# Side-chain replacements in a minibinder against an Xre-like antitoxin domain

Our target is an antitoxin Xre-like helix-turn-helix domain-containing protein from Leisingera sp.

Target sequence: MTVDEDELRAIMGAVQRLFALWQLTDEQSAVLLGVTEKTWVRFRSGDHDGPIAADIWKRAANLLSIHASLQVLIGKPQCLKWIHRPNSAPMFAGQSALNTMIDGGLPAIERVKEYLQAELAQ

Starting binder sequence: SEPLEIFKILAKRMENPKEFLENALLIGPALISIYGDDMTEEEREKLKKEFEEYYEENKDKYLEKAKKRQ

Co-folded model of the target and the binder:
């Protein structure tokens, strides 16, 4: 058993809300989830039929965790803006976290999550 | 509730106990934040309690399951 359509619909509902808060384009959204833009547009329209890559669940969980960490660290509304800001920390090297994740895929999303969780621990 | 259902869906895909605990403590608040704009303060507080109760009732189950995977 690989995918339950109802479960995917529920998760993508949360992801859609998060991506709207982050003001992402459809292209950015698709890349973060590791899907085509056509597939992402189907998800936004409520069509969740068909097979998907297994890592979409991990991508969703990591992105939600990033939001939660930012909310704790810096609060609203700054938590929604942080991913767009150029960041001089070594792992970002002047890029935004958003572009770092777009360029690096799931491994980069995991690194951003871990970076923020380490900041919470201090 | 839909936020709690979403949390449960993600929780069953966690691979180890550290990942589960970290995400359980973070994903719930994230979902409350994302869905909470459509809620009154009383509804948000009730949702927080739902997450806390679910976590307390089930943490040993998930920790035991995750230990078997390691």
């Amino acid at each position: 058993m690989t995918v339950d359509e109802d479960e995917l619909r529920a998760i993508m509902g949360a992801v859609q809300r998060l991506f709207a808060l982050w003001q992402l384009t459809d292209e950015q959204s698709a890349v973060l989830l590791g899907v085509t833009e056509k597939t992402w547009v189907r998800f936004r329209s409520g069509d969740h039929d068909g097979p998907i890559a297994a890592d979409i669940w991990k991508r969703a969980a990591n992105l939600l965790s990033i939001h939660a960490s930012l909310q704790v660290l810096i609060g609203k509304p700054q938590c929604l803006k942080w991913i767009h800001r150029p960041n001089s920390a070594p792992m970002f090297a002047g890029q935004s976290a958003l572009n770092t994740m777009i360029d690096g895929g799931l491994p980069a999303i995991e690194r951003v999550k871990e970076y923020l969780q380490a900041e919470l621990a201090q | 509730s839909e936020p709690l259902e979403i949390f449960k869906i993600l929780a069953k895909r966690m691979e180890n106990p550290k990942e589960f605990l970290e995400n359980a403590l973070l994903i719930g608040p994230a979902l409350i934040s994302i869905y909470g704009d459509d809620m009154t303060e009383e509804e948000r507080e009730k949702l927080k309690k739902e997450f806390e109760e679910y976590y307390e009732e089930n943490k040993d189950k998930y920790l035991e399951k995750a230990k078997k995977r390691q």

Every structure and outcome here is a computed prediction, and none has been checked by experiment.

## D38W

We begin with the starting binder as our reference. Its Asp38, in helix 2, forms a salt bridge with target Arg17, and this variant replaces it with tryptophan.

The modelled interface deteriorates. Tryptophan lies against Arg17, but the charge pairing is gone, and binder Ile6 loses target Ala14. Packing on the arginine seems a poor exchange for balancing its charge.

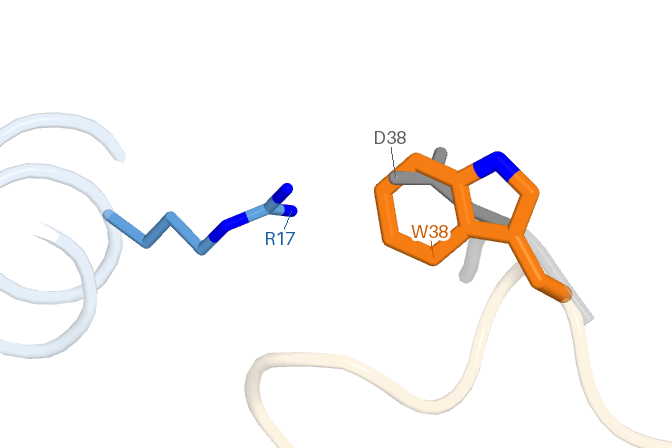
D38W beside target Arg17, with the old side chain in gray, the new one in orange and target residues in blue. The close-ups each come from a single predicted structure, whose polar contacts are dashed; the discussion ignores those that don't recur across predictions.

## S33R

Binder Ser33, also in helix 2, hydrogen bonds to target His67 and Gln71. Suppose we make it arginine.

The calculation disfavors this. Arginine rests on Gln71 and keeps neither hydrogen bond. Binder Glu15 gains a salt bridge to target Lys58, while binder Asp37 loses its bridge to target Lys76. Arginine is probably too long to put its polar groups where serine's hydroxyl sat.

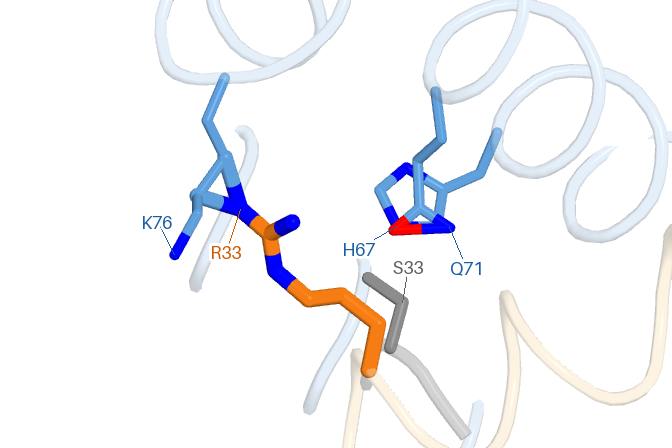
S33R with target His67, Gln71 and Lys76.

## R13W

Over in helix 1, binder Arg13 makes a salt bridge with target Glu7 and leans on target Trp57. Here it becomes tryptophan.

Predicted affinity is lower. The new ring touches target Val3, Glu7, Ile11 and Trp57, and even hydrogen bonds to Glu7. But the salt bridge is lost, and binder Leu26 and Ile27 lose their packing. The extra surface apparently cannot make up for these losses.

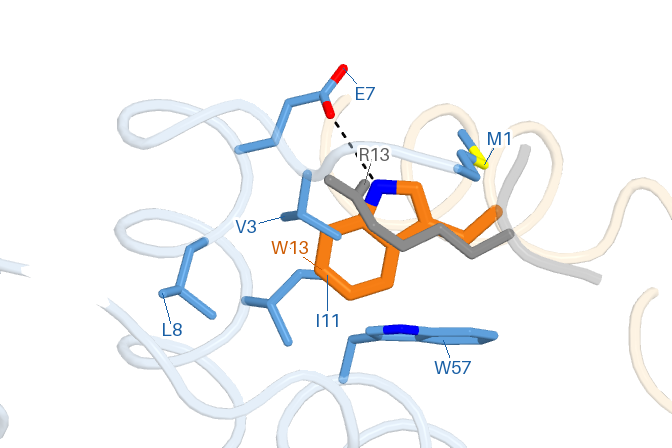
R13W among target Val3, Glu7, Ile11 and Trp57.

## E22D

Binder Glu22, in helix 2, only grazes target Gln117. Aspartate keeps its charge on a shorter arm.

The replacement is predicted to be tolerated, with no clear gain. Aspartate packs against Gln117, although binder Tyr35 loses a hydrogen bond and binder Asp37 its salt bridge. In this setting either acid seems to serve, so we keep the reference.

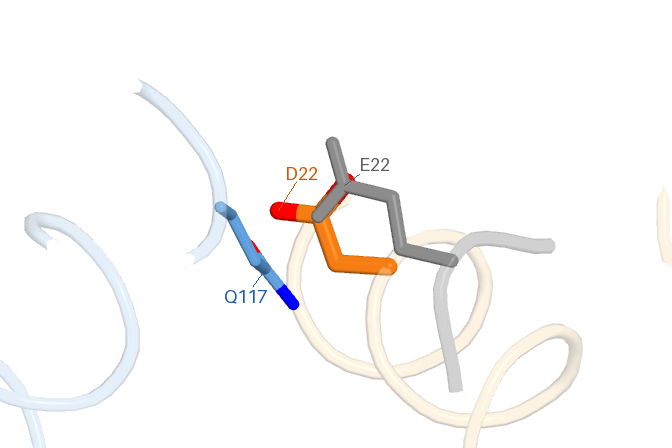
E22D next to target Gln117.

## L10Q

Now take binder Leu10, in helix 1, which packs against target Ile11. Glutamine is similar in size, but polar.

This variant is disfavored by the calculation. Glutamine merely brushes target Ile11, Ala61 and Leu64, and binder Ile6 and Ile9 also lose Ile11. These surroundings are nonpolar, so an amide likely gives up water without finding a partner in return.

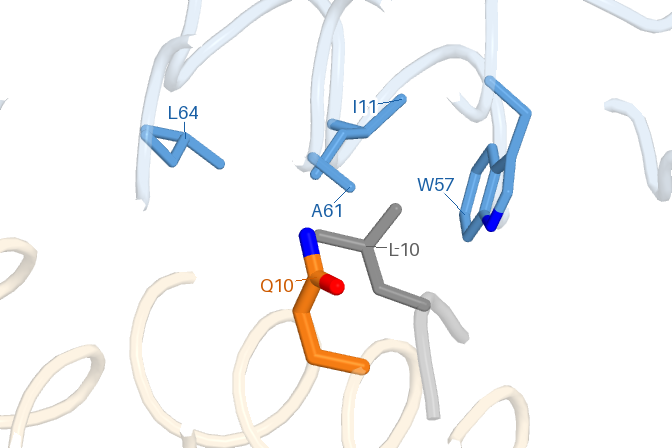
L10Q with target Ile11, Trp57, Ala61 and Leu64.

## R69L

Binder Arg69, near the end of helix 3, has no consistent contact with the target. We replace it with leucine.

The change is predicted to be damaging. Leucine makes no lasting contact either, though binder Leu26 loses target Ala68. The local contacts don't explain this result.

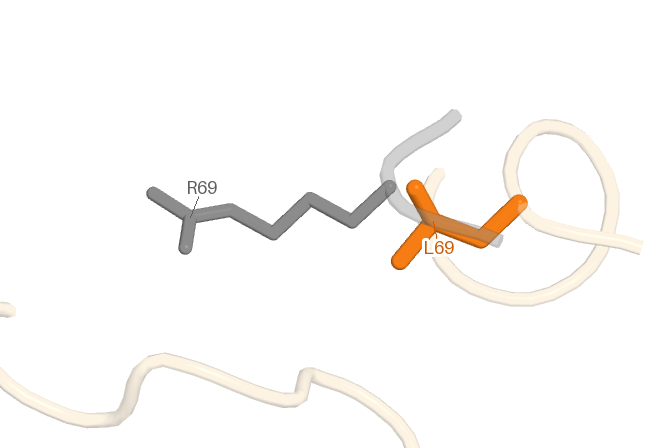
R69L, with the old binder overlaid on the new pose and no target residue near enough to draw.

## L10F

Back to binder Leu10 and its contact with target Ile11. This time the replacement is phenylalanine, larger and aromatic.

The modelled interface improves. The ring keeps Ile11 and reaches target Trp57, Ala60, Ala61 and Leu64. It appears to fill a hydrophobic hollow that leucine only partly occupied and glutamine suited poorly. Binder Arg13 also gains contacts with target Met1 and Thr2, while binder Ile6 loses packing and Lys12 loses its salt bridge to target Glu7. We carry L10F forward as the reference.

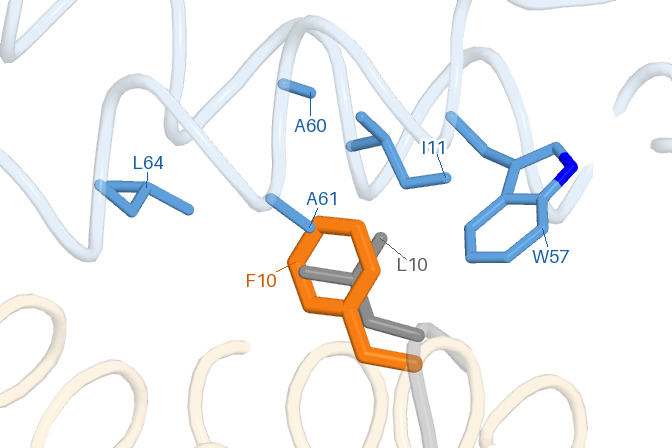
L10F among target Ile11, Trp57, Ala60, Ala61 and Leu64.

## R13T

In this reference, binder Arg13 packs on target Met1 and Trp57, hydrogen bonds to the backbone of target Thr2, and pairs with target Glu7. What happens with a short, neutral threonine?

Predicted affinity is much lower. Only the Met1 contact survives, and binder Phe10 loses Trp57 as well. Threonine presumably lacks both the reach and the charge required. Binder Lys12 picks up a salt bridge to Glu7, but that does not rescue the variant.

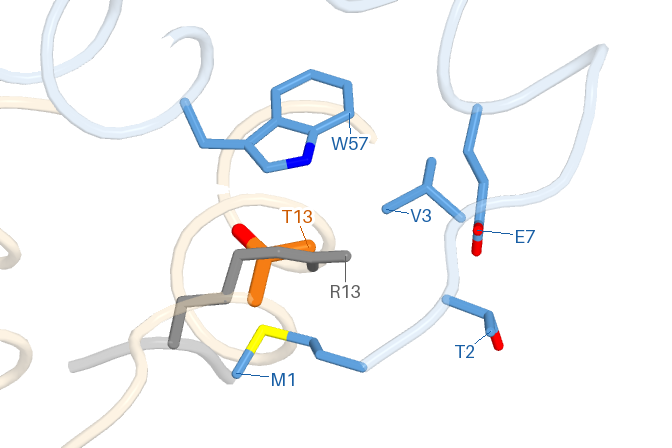
R13T with target Met1, Thr2, Glu7 and Trp57.

## I34V

Binder Ile34, in helix 2, packs against target Ala14, Arg17 and Leu21, and its backbone hydrogen bonds to Arg17. Valine is one carbon smaller.

The calculation favors the replacement. Valine keeps those packing partners and adds target Leu18, though the hydrogen bond goes. Elsewhere, binder Ile6 regains target Ile11, and binder Ile27 meets target Ser65. A smaller side chain may let the helix settle more snugly. The reference now carries both L10F and I34V.

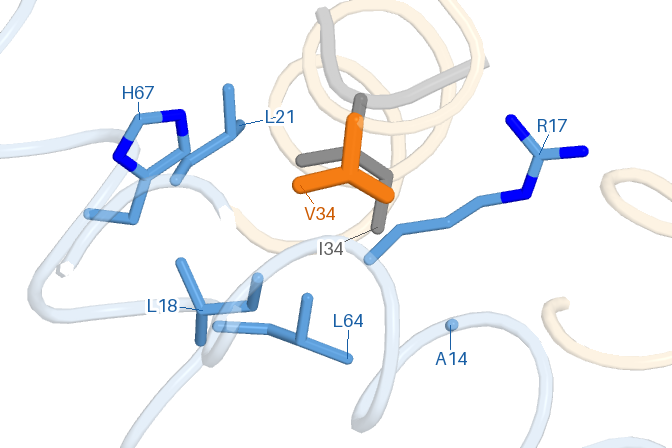
I34V with target Ala14, Arg17, Leu18 and Leu21.

## Y35F

Next door, binder Tyr35 lies against target Ala14 and Arg17 and hydrogen bonds to the Ala14 backbone. Phenylalanine removes just the hydroxyl.

Predicted affinity is essentially unchanged. The ring holds both packing contacts without the hydrogen bond, which suggests that the hydroxyl contributes little overall. The reference keeps tyrosine.

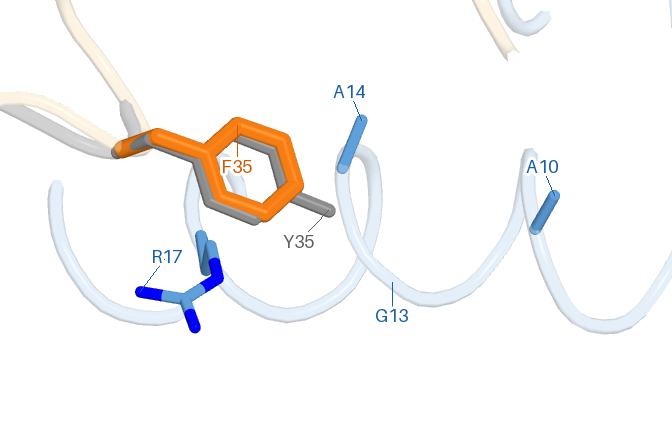
Y35F beside target Ala14 and Arg17.

## I6V

Binder Ile6, early in helix 1, touches target Ala10 and Ile11. We shorten it to valine.

The modelled interface neither improves nor deteriorates appreciably. Valine keeps Ala10 and lets go of Ile11, while binder Glu2 comes into contact with Ala10. Other binder residues cover Ile11, which may be why the loss matters so little. Isoleucine stays.

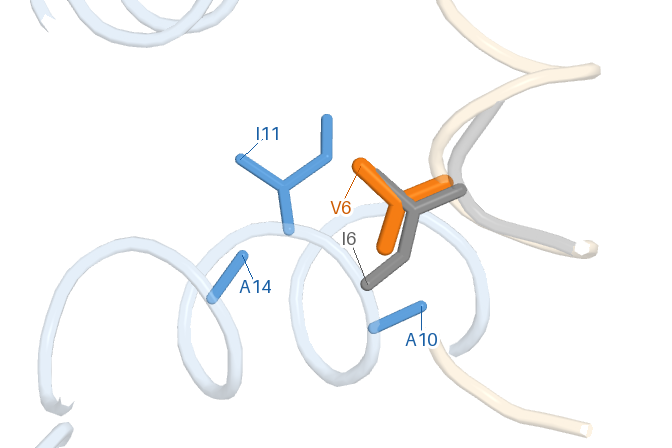
I6V with target Ala10, Ile11 and Ala14.

## F10K

Binder Phe10 sits among target Ile11, Trp57, Ala60, Ala61 and Leu64. This variant puts a flexible, positively charged lysine there.

The replacement is predicted to be severely damaging. Lysine makes only glancing contact with target Ala61 and Ser65, and binder Arg13 loses its hydrogen bond to target Thr2. As with glutamine, the likely problem is a polar group facing a hydrophobic hollow, now with a full charge and with the ring's packing to lose.

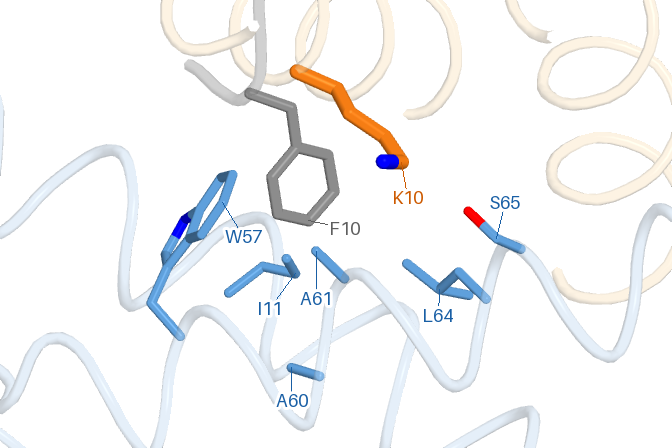
F10K with target Ile11, Trp57, Ala61, Leu64 and Ser65.

## L26S

In helix 2, binder Leu26 packs against target Ala68 and Gln117. Let's make it serine.

The modelled interface deteriorates sharply. Serine touches target Ser65 and hydrogen bonds to it, but reaches neither of leucine's partners. Binder Glu22 also loses its hydrogen bond to Ser65 and its packing on target Lys113. The new polar contact seems worth far less than the packing it replaces.

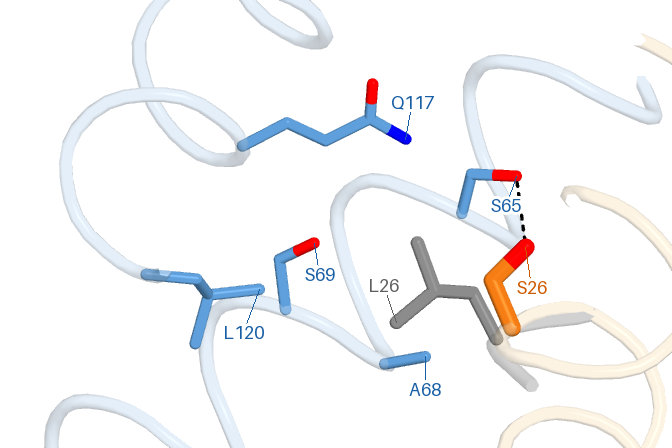
L26S with target Ser65, Ala68 and Gln117.

## K12R

Binder Lys12, in helix 1, now makes only slight contact with target Met1. Arginine keeps the positive charge and extends it a little farther.

The calculation has no real preference. Arginine forms a salt bridge with target Glu7, but binder Arg13 already pairs with that acid, so another partner may add little. We stay with lysine.

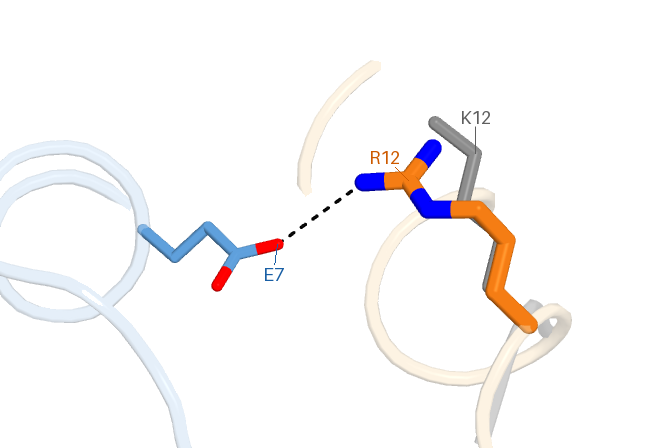
K12R beside target Glu7.

## L26I

Consider binder Leu26 again, packed against target Ala68 and Gln117. Isoleucine has the same atoms, but branches closer to the backbone.

Predicted affinity is lower. Isoleucine keeps Gln117 and trades Ala68 for target Ser65. Binder Glu22 loses its hydrogen bond to Ser65 and its salt bridge to target Lys113. Serine also gave up Ala68 and disturbed Glu22, at greater cost, so this site seems to need leucine's shape as well as its nonpolar bulk.

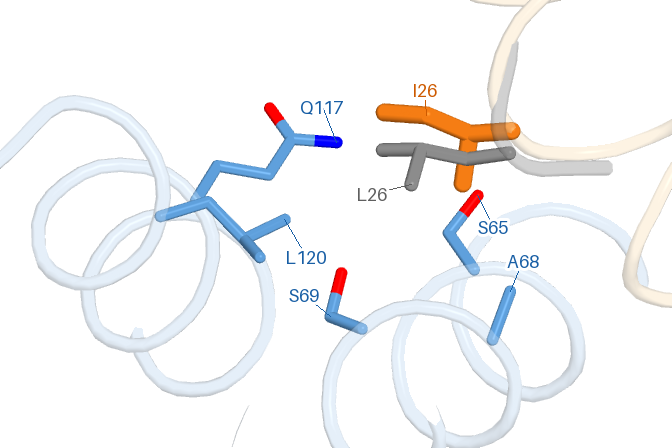
L26I with target Ser65, Ala68 and Gln117.

## I27L

Binder Ile27, in helix 2, rests on target Ala61 and Ser65. Here we make the reverse exchange, to leucine.

This is strongly disfavored by the calculation. Leucine packs on target Leu64 and leaves both original partners, while binder Glu22 again loses contacts with target Ser65 and Lys113. Since both side chains are hydrophobic and equal in size, the position of the branch probably decides the fit.

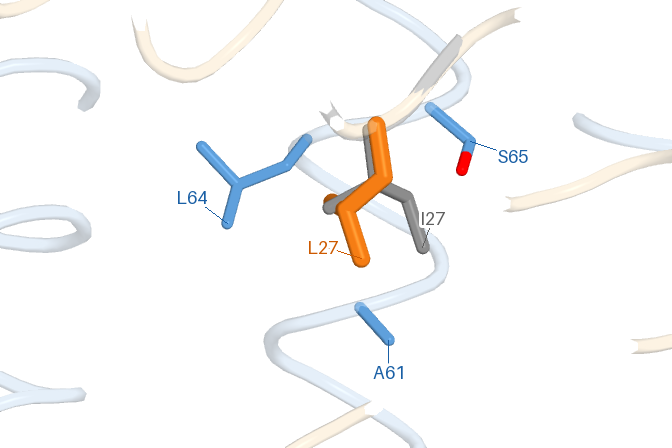
I27L with target Ala61, Leu64 and Ser65.

## R13I

Binder Arg13 contacts target Met1, Thr2 and Trp57 and forms its salt bridge with target Glu7. This variant substitutes isoleucine.

Predicted affinity falls steeply. Isoleucine still packs on Met1 and Trp57, but can form neither the hydrogen bond nor the salt bridge, and binder Phe10 loses Trp57. Tryptophan, threonine and isoleucine all remove the charge and all fare worse, which points to the value of a long, positive side chain here.

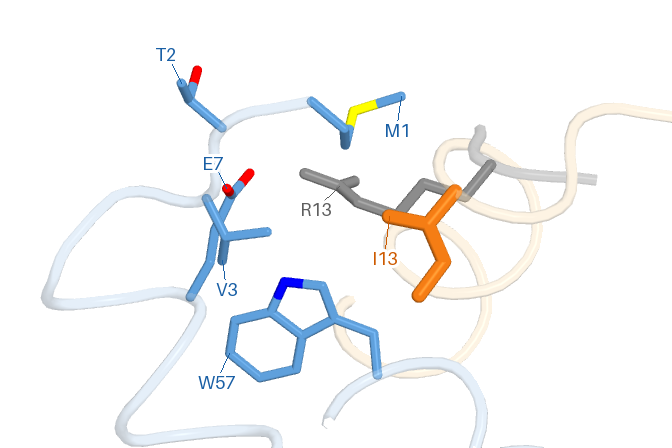
R13I with target Met1, Thr2, Glu7 and Trp57.

## What the target wants from a binder

The best design overall carries L10F and I34V. The calculation favors it by a wide margin over the start, and its interface is predicted with confidence.

Final binder sequence: SEPLEIFKIFAKRMENPKEFLENALLIGPALISVYGDDMTEEEREKLKKEFEEYYEENKDKYLEKAKKRQ

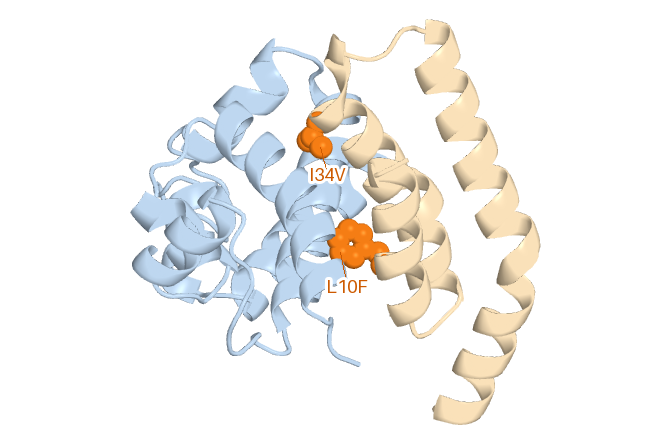
The whole final complex, with the target in pale blue, the binder in pale orange and the side chains that differ from the start as orange spheres.

On binder helix 1, the predictions favor a large hydrophobic ring at position 10, filling the hollow around target Ile11, Trp57, Ala60, Ala61 and Leu64. They also favor arginine at position 13, long enough to lie against target Trp57 and charged to pair with target Glu7.

On binder helix 2, they favor closely matched nonpolar shapes: leucine at 26 against target Ala68 and Gln117, isoleucine at 27 against target Ala61 and Ser65, and the smaller valine at 34 against target Ala14, Arg17, Leu18 and Leu21. At 33, they prefer a small serine that hydrogen bonds to target His67 and Gln71.

There is some latitude at binder positions 6, 12 and 35, and at 22 in the starting design, where conservative replacements are predicted to be tolerated. The calculations argue against tryptophan in place of binder Asp38 and, for unclear reasons, leucine in place of binder Arg69. Above all, they argue against polar side chains at binder positions 10 and 26, removing the charge at 13, and treating leucine and isoleucine as interchangeable at 26 and 27.